# Design review: a minibinder against a Methylibium DUF2383 protein

The target is a DUF2383 domain-containing protein from Methylibium sp., possibly a single domain of it.

Target sequence: MKTDEVRATLSELIEGCNSNAQALRSAGQQAKSQELRKLLERRAEECAEAANKLRLELDRTDGHPPTGEGRSDLEILEQCEHSENRTKKNYENALSRELPEPIKEVVRKQHEGVLRNHGQIKALRDRMRSSA

Starting binder: SRLRRLLVEVALMVMANIITIAAHLGGPDDRQPERDARRIHRAVSAGASIDRLERLADQLARDGRRSKHRAFIEMNVRMANAALRLIRVLDS

Predicted starting complex, target first:
């Protein structure tokens, strides 16, 4: 069934993101340069954050009340915005460092996607506030 | 569509993990990380179809088979394919 397949895939991705975070932090601890170490640690943080977002989506597919029963959609969006602000700052810090150009270009494109997502979350929050 | 956008971001994130590892392990004459980064950039800029992203993930898997980081590369390719497969389920 599609719902069971969706939940199984989300669980697989969550486990993979957590494994990635662990592997990337371990590689960072072994990195010879401080710049490589910081990049790998930021990648690990991104994976951990993605795991959290995926876990929220998994909760939505279980038929349980949304995360934080009794919490409004507005409160959930404000938490997502806070998390996106942290991700945005991490990308900005990564882009300010000396990175190989191929890596920097990928980081730049991910950063652009984060900015679009953040703006969409903020716009939805503003609409919910004005329609209340 | 929120889940769909997240899955696209996850697929791109894990492919970037592979490029990050390859770029820091290659010698100065190894142009493969630059080629792979340009492939991802083109796919994102062109509004890449799921098919293009799947082909990119397959290419990264093939290029990584002899890497000492093969296990990491394979895990990230599996994640990309799982995310893209789920996008196809959501689009159906």
């Amino acid at each position: 069934m599609k719902t069971d397949e969706v939940r199984a895939t989300l669980s697989e991705l969550i486990e993979g993101c957590n494994s990635n975070a662990q592997a990337l932090r371990s590689a960072g601890q072994q990195a010879k340069s401080q710049e490589l170490r910081k990049l790998l640690e930021r990648r690990a943080e991104e994976c951990a954050e993605a795991a959290n977002k995926l876990r929220l989506e998994l909760d939505r597919t279980d038929g349980h009340p949304p995360t934080g029963e009794g919490r409004s959609d507005l409160e959930i969006l404000e938490q997502c915005e806070h998390s996106e602000n942290r991700t945005k700052k991490n990308y900005e810090n990564a882009l300010s460092r000396e990175l190989p150009e191929p890596i920097k270009e990928v980081v730049r494109k991910q950063h652009e996607g984060v900015l679009r997502n953040h703006g969409q979350i903020k716009a939805l929050r503003d609409r919910m506030r004005s329609s209340a | 569509s929120r889940l769909r956008r997240l899955l696209v971001e996850v697929a791109l994130m894990v492919m970037a993990n592979i490029i990050t590892i390859a770029a820091h392990l290659g010698g100065p004459d190894d142009r493969q990380p630059e080629r792979d980064a340009r492939r991802i950039h083109r796919a994102v800029s062109a509004g890449a179809s799921i098919d293009r992203l799947e082909r990119l993930a397959d290419q990264l898997a093939r290029d990584g088979r002899r890497s000492k980081h093969r296990a990491f590369i394979e895990m990230n390719v599996r994640m990309a394919n799982a995310a893209l497969r789920l996008i196809r389920v959501l689009d159906s």

All structures and effects on binding described here are computed predictions, not laboratory measurements.

## 1. H41Q

The first mutant changes H41 in binder helix 2, which rests against target E105. Predicted binding is about the same, and the starting design remains the reference. Q41 finds no lasting partner and the binder moves a little, so the histidine contact appears dispensable.

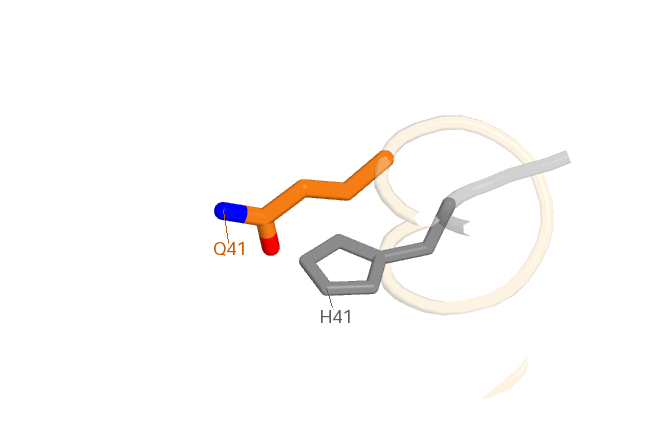
H41Q, with the old side chain gray and the new one orange; target residues are blue in close-ups, though none is near enough here. The close-ups each come from a single predicted structure, whose polar contacts are dashed; the text counts only contacts that most of the models share.

## 2. R5E

R5, in binder helix 1, hydrogen-bonds to target Q120. Reversing its charge brings neither a predicted gain nor a loss, and the reference stays. E5 has no consistent target contact, suggesting that the bond contributes little.

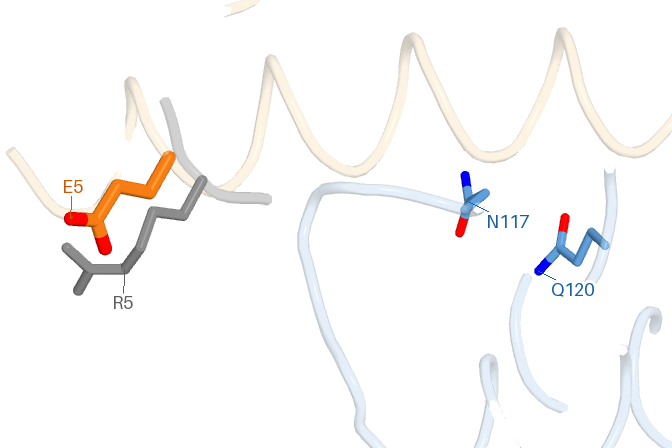
R5E with target N117 and Q120.

## 3. M13E+N17R+L86N

In helix 1, binder M13 lies against target E46, C47 and A50, while N17 grazes target N20, L24, R43 and C47. L86, in helix 4, covers target V6, T9 and L10. The mutant is predicted to bind far worse and is dropped.

The binder docks differently, with E13 and R17 forming salt bridges to target R116 and E46, respectively. N86 hydrogen-bonds to target T9 and the V6 backbone. Replacing two greasy side chains with polar ones plausibly undermines the original fit, though no edit is isolated.

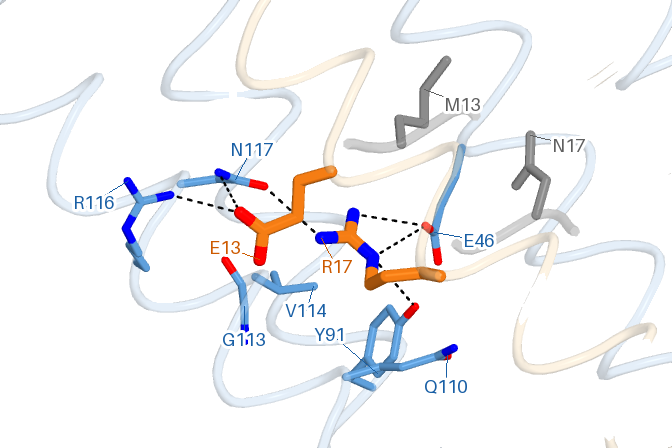
M13E and N17R with target residues including E46, Q110 and R116.

## 4. R85K

Binder R85, in helix 4, only brushes target T9 and E12. Lysine leaves predicted binding essentially unchanged and is not kept. K85 makes no regular contact, and binder S92 loses its hydrogen bond to target K2, so neither interaction seems essential.

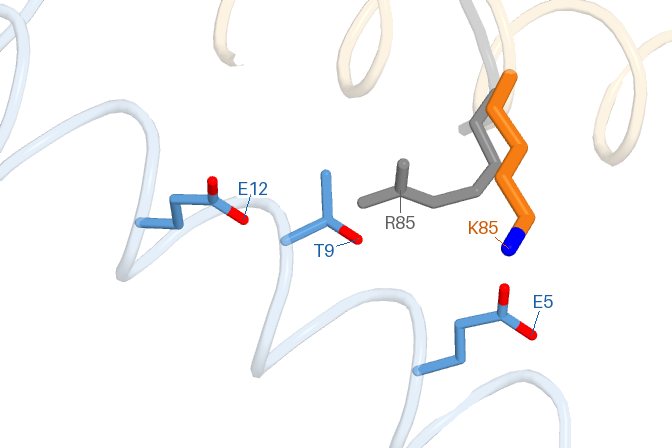
R85K with target E5, T9 and E12.

## 5. A16S+A83P+V89I

Binder A16 skims target R43, V106 and Q110; in helix 4, A83 meets target L13 and V89 meets target K2. The edits produce a large predicted loss and are discarded.

S16 hardly reaches R43, P83 still meets L13, and I89 adds target E5. Binder T20 loses its hydrogen bond to R43, and F72 leaves target A23 and L24. Proline, which disrupts helical hydrogen bonding, is the likeliest culprit, but it is not tested alone.

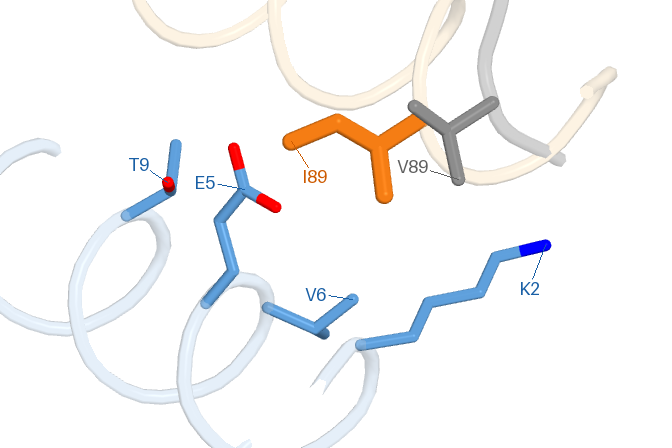
V89I with target K2, E5, V6 and T9.

## 6. L6V

L6, in binder helix 1, sits against target K53 and L54. The complex is predicted to be about as stable with valine, and the reference stands. V6 retains both partners as the binder adjusts, so a smaller hydrophobic residue apparently suffices.

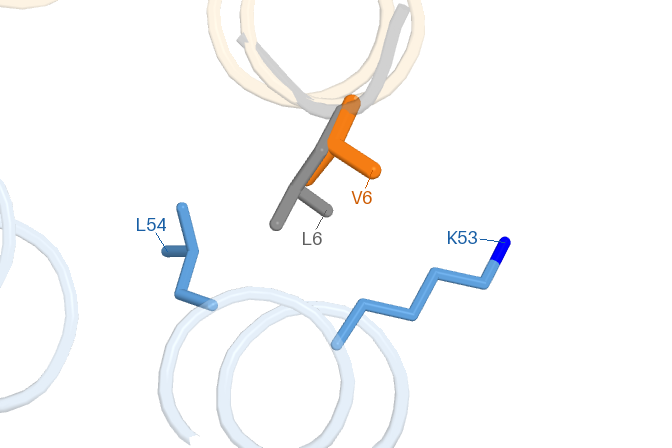
L6V with target K53 and L54.

## 7. V10W+N17Q+V89R

Binder V10, in helix 1, touches target L54; N17 lies loosely near target L24 and R43, and V89 meets target K2. This combination is predicted to weaken binding sharply and is set aside.

W10 extends to target L13 and C17, Q17 hydrogen-bonds to the R43 backbone, and R89 pairs with target E5. Meanwhile, binder M75 loses target S19 and N20, and M79 loses C17. The bulky tryptophan may crowd out helix 4, although the other edits could contribute.

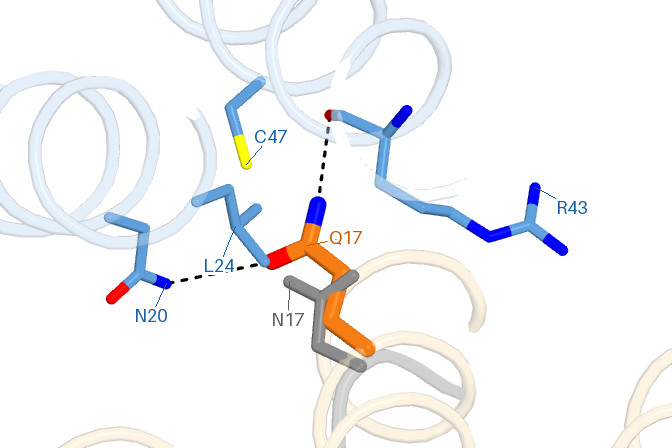
N17Q with target N20, L24, R43 and C47.

## 8. M13T+M79V+R85H

Binder M13 covers target E46, C47 and A50, M79 spans target L13, G16 and C17, and R85 lies at the edge near target E12. The mutant is predicted to bind worse, so the reference holds.

T13 has only a backbone hydrogen bond with target R43, V79 keeps just G16, and H85 grazes target E5. Short, branched side chains probably cannot fill the space the methionines occupy, though their separate effects are unknown.

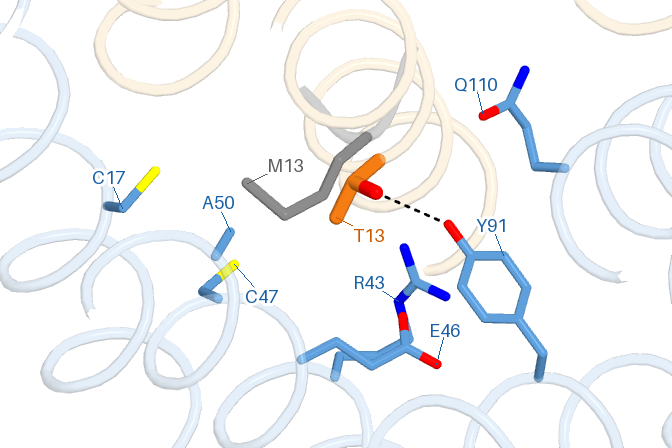
M13T with target residues including R43, E46, C47 and A50.

## 9. R2Y+L6Y+A37F

R2, at the start of binder helix 1, forms a salt bridge with target E57, close to the similarly charged R60. Binder L6 contacts target K53 and L54, and A37, in helix 2, touches target P102. These edits are predicted to destabilize the complex and are not retained.

Y6 adds target A50, but Y2 and F37 find no stable partners. The missing salt bridge is one possible cause, and poorly fitting rings are another.

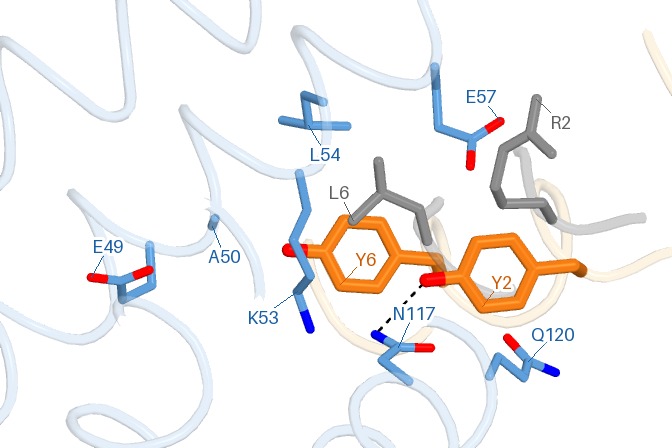
R2Y and L6Y with target residues including A50, K53, L54 and E57.

## 10. M13L

This edit alters only binder M13, the partner of target E46, C47 and A50. Predicted binding holds level, and methionine stays. L13 gives up A50 but keeps the other two. With the earlier glutamate and threonine mutants, this suggests that a sizeable hydrophobic side chain matters more than methionine itself.

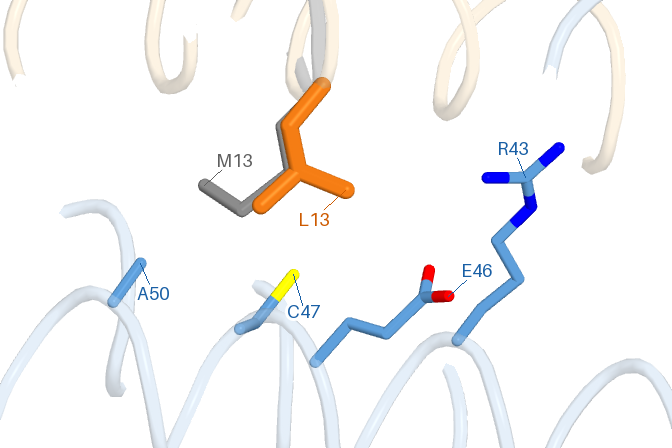
M13L with target R43, E46, C47 and A50.

## 11. A16R+M75H+V89I

Binder A16 has only glancing contacts, including target R43. In helix 4, M75 lies against target S19 and N20, and V89 against target K2. The result is a predicted gain, and this mutant becomes the reference.

The binder resettles with H75 over target G16, I89 against target E5, and R16 near the positive R43. Glycine's lack of a side chain may let the histidine ring approach closely. No edit can take sole credit, and V89I also appears in mutant 5, which has a large predicted loss.

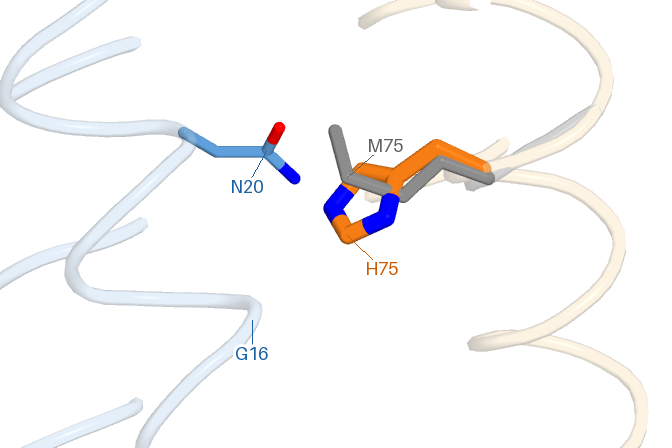
M75H with target G16 and N20.

## 12. R16K

The newly introduced binder R16 sits near target R43. Lysine makes no appreciable difference to predicted binding, so arginine remains. K16 puts the same charge in the same neighborhood, which suggests that either long basic residue is tolerated.

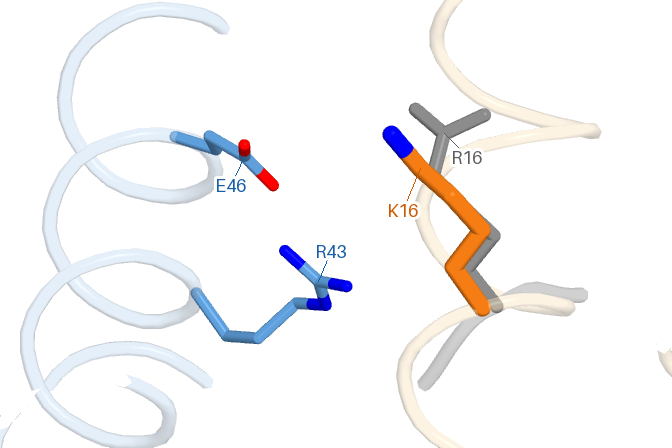
R16K with target R43 and E46.

## 13. R78W

R78, in binder helix 4, has no persistent target contact. The tryptophan mutant is predicted to bind about as well as the reference and is not adopted. W78 leans on target E12, but a ring against a charged surface residue probably offers little.

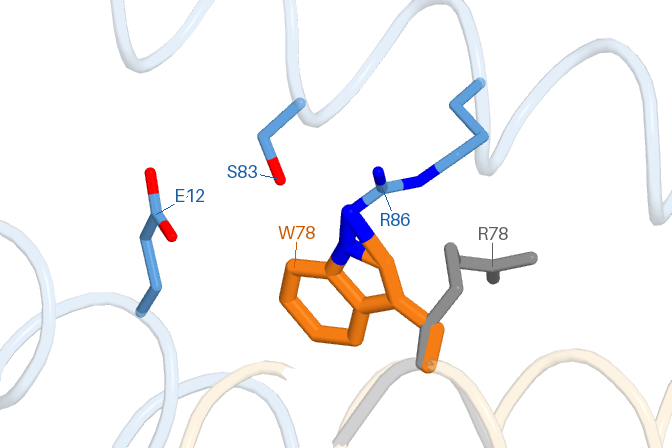
R78W with target E12, S83 and R86.

## 14. N17R

Binder N17 makes light contact with target N20, L24, R43 and C47. Arginine alone is predicted to destabilize the complex severely, and the reference is unchanged.

R17 presses against N20, L24 and C47, while salt bridges appear from binder E9 to target K53 and from binder R16 to target E46. The added contacts do not explain the predicted loss. Enclosing a positive charge beside L24 and R43 may be costly, which could also contribute in mutant 3.

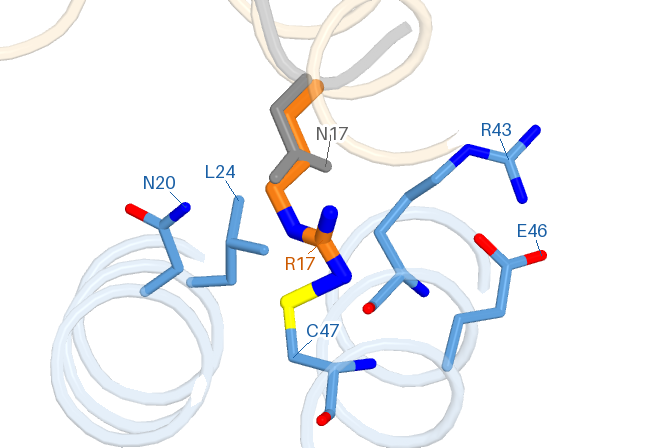
N17R with target N20, L24, R43, E46 and C47.

## 15. R2L+I21F+R78F

Binder R2 pairs with target E57, I21 in helix 1 just reaches target L24, and R78 has no regular partner. Together the edits are predicted to weaken binding and are left behind.

F21 contacts target L24 and I103, and F78 meets target E12, but L2 scarcely reaches E57. As in mutant 9, the salt bridge disappears, strengthening the case for R2 without isolating it.

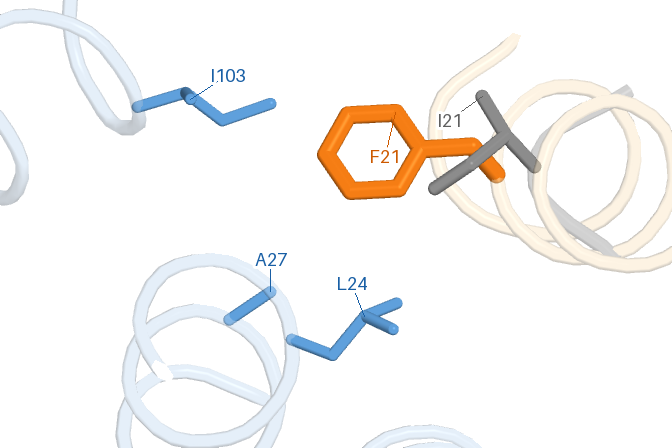
I21F with target L24, A27 and I103.

## 16. N17L

Binder N17, loosely set among target N20, L24, R43 and C47, now becomes leucine. The predicted effect is negligible, and asparagine stays. L17 nestles against the first three, while binder T20 loses its hydrogen bond to R43, perhaps offsetting the closer fit. The contrast with arginine points to charge or length as the difficulty here.

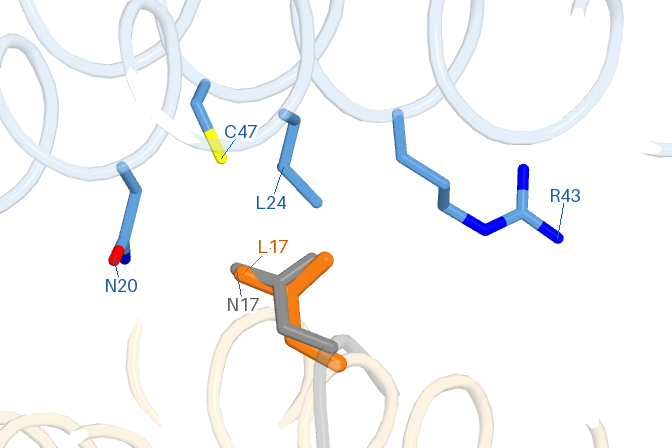
N17L with target N20, L24, R43 and C47.

## 17. I21E

Binder I21 lies at the fringe of target L24. Glutamate gives a predicted loss and is not carried forward. E21 makes the same faint contact, so the likely cost is placing a carboxylate, which prefers water, beside a hydrophobic side chain.

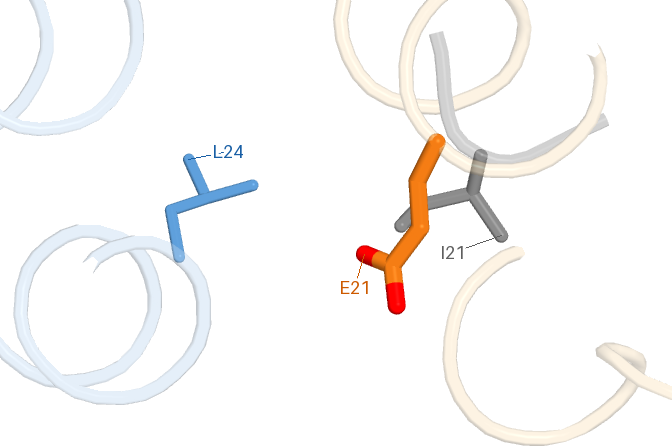
I21E with target L24.

## 18. A80F

A80, in binder helix 4, has no sustained contact with the target. Phenylalanine is predicted to strengthen binding, and the mutant becomes the reference.

F80 has no sustained target contact either. Elsewhere, binder R16 lies against target R43 and pairs with E46, and I21 closes on target L24, while binder V10 and A83 lose target L54 and L13, respectively. The effect seems indirect, perhaps through altered packing among the binder's helices.

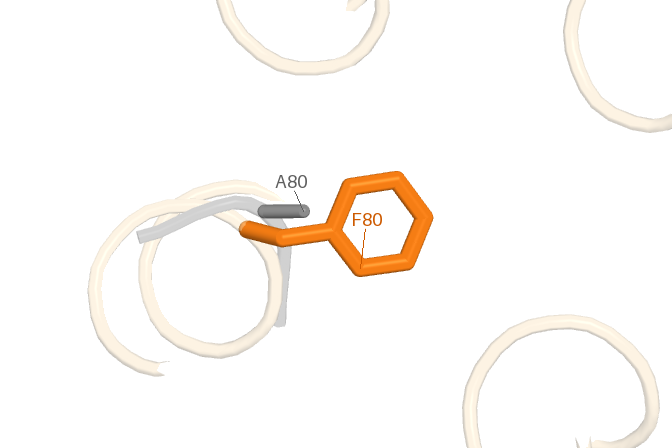
A80F, with no target residue near enough to be drawn.

## The resulting design

The best design overall is mutant 18, carrying A16R+M75H+A80F+V89I. It is predicted to bind far better than the start, with a confidently modelled interface.

Final binder: SRLRRLLVEVALMVMRNIITIAAHLGGPDDRQPERDARRIHRAVSAGASIDRLERLADQLARDGRRSKHRAFIEHNVRMFNAALRLIRILDS

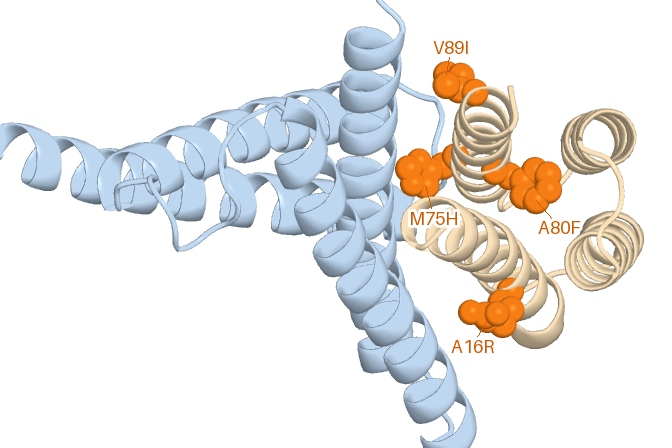
The final complex, with the target pale blue, the binder pale orange and the changed side chains as orange spheres.

## What the target wants

The predictions favor an interface carried by binder helices 1 and 4, with hydrophobic side chains at its center. Binder position 13 suits methionine or leucine against target E46 and C47, and position 6 suits leucine or valine against target K53 and L54. Binder M79 covers target L13, G16 and C17, and L86 covers target V6, T9 and L10, though neither is tested alone. Binder I21 meets target L24, H24 meets target L36 and L39, and I89 meets target E5 and V6.

Polar contacts surround these patches. Binder R2, E9, R16 and R85 form salt bridges with target E57, K53, E46 and E12, respectively, although lysine is tolerated at 16 and 85. Binder T20 hydrogen-bonds to target R43, H75 and N76 to target N20, and H75 also to the backbone of target G16. F80 appears to help indirectly.

The predictions argue most directly against arginine at binder position 17 and glutamate at 21. Combined edits also caution against proline at 83, tryptophan at 10, removing R2, and making positions 13, 79 or 86 short or polar. They favor preserving the fit of both helices over simply adding contacts.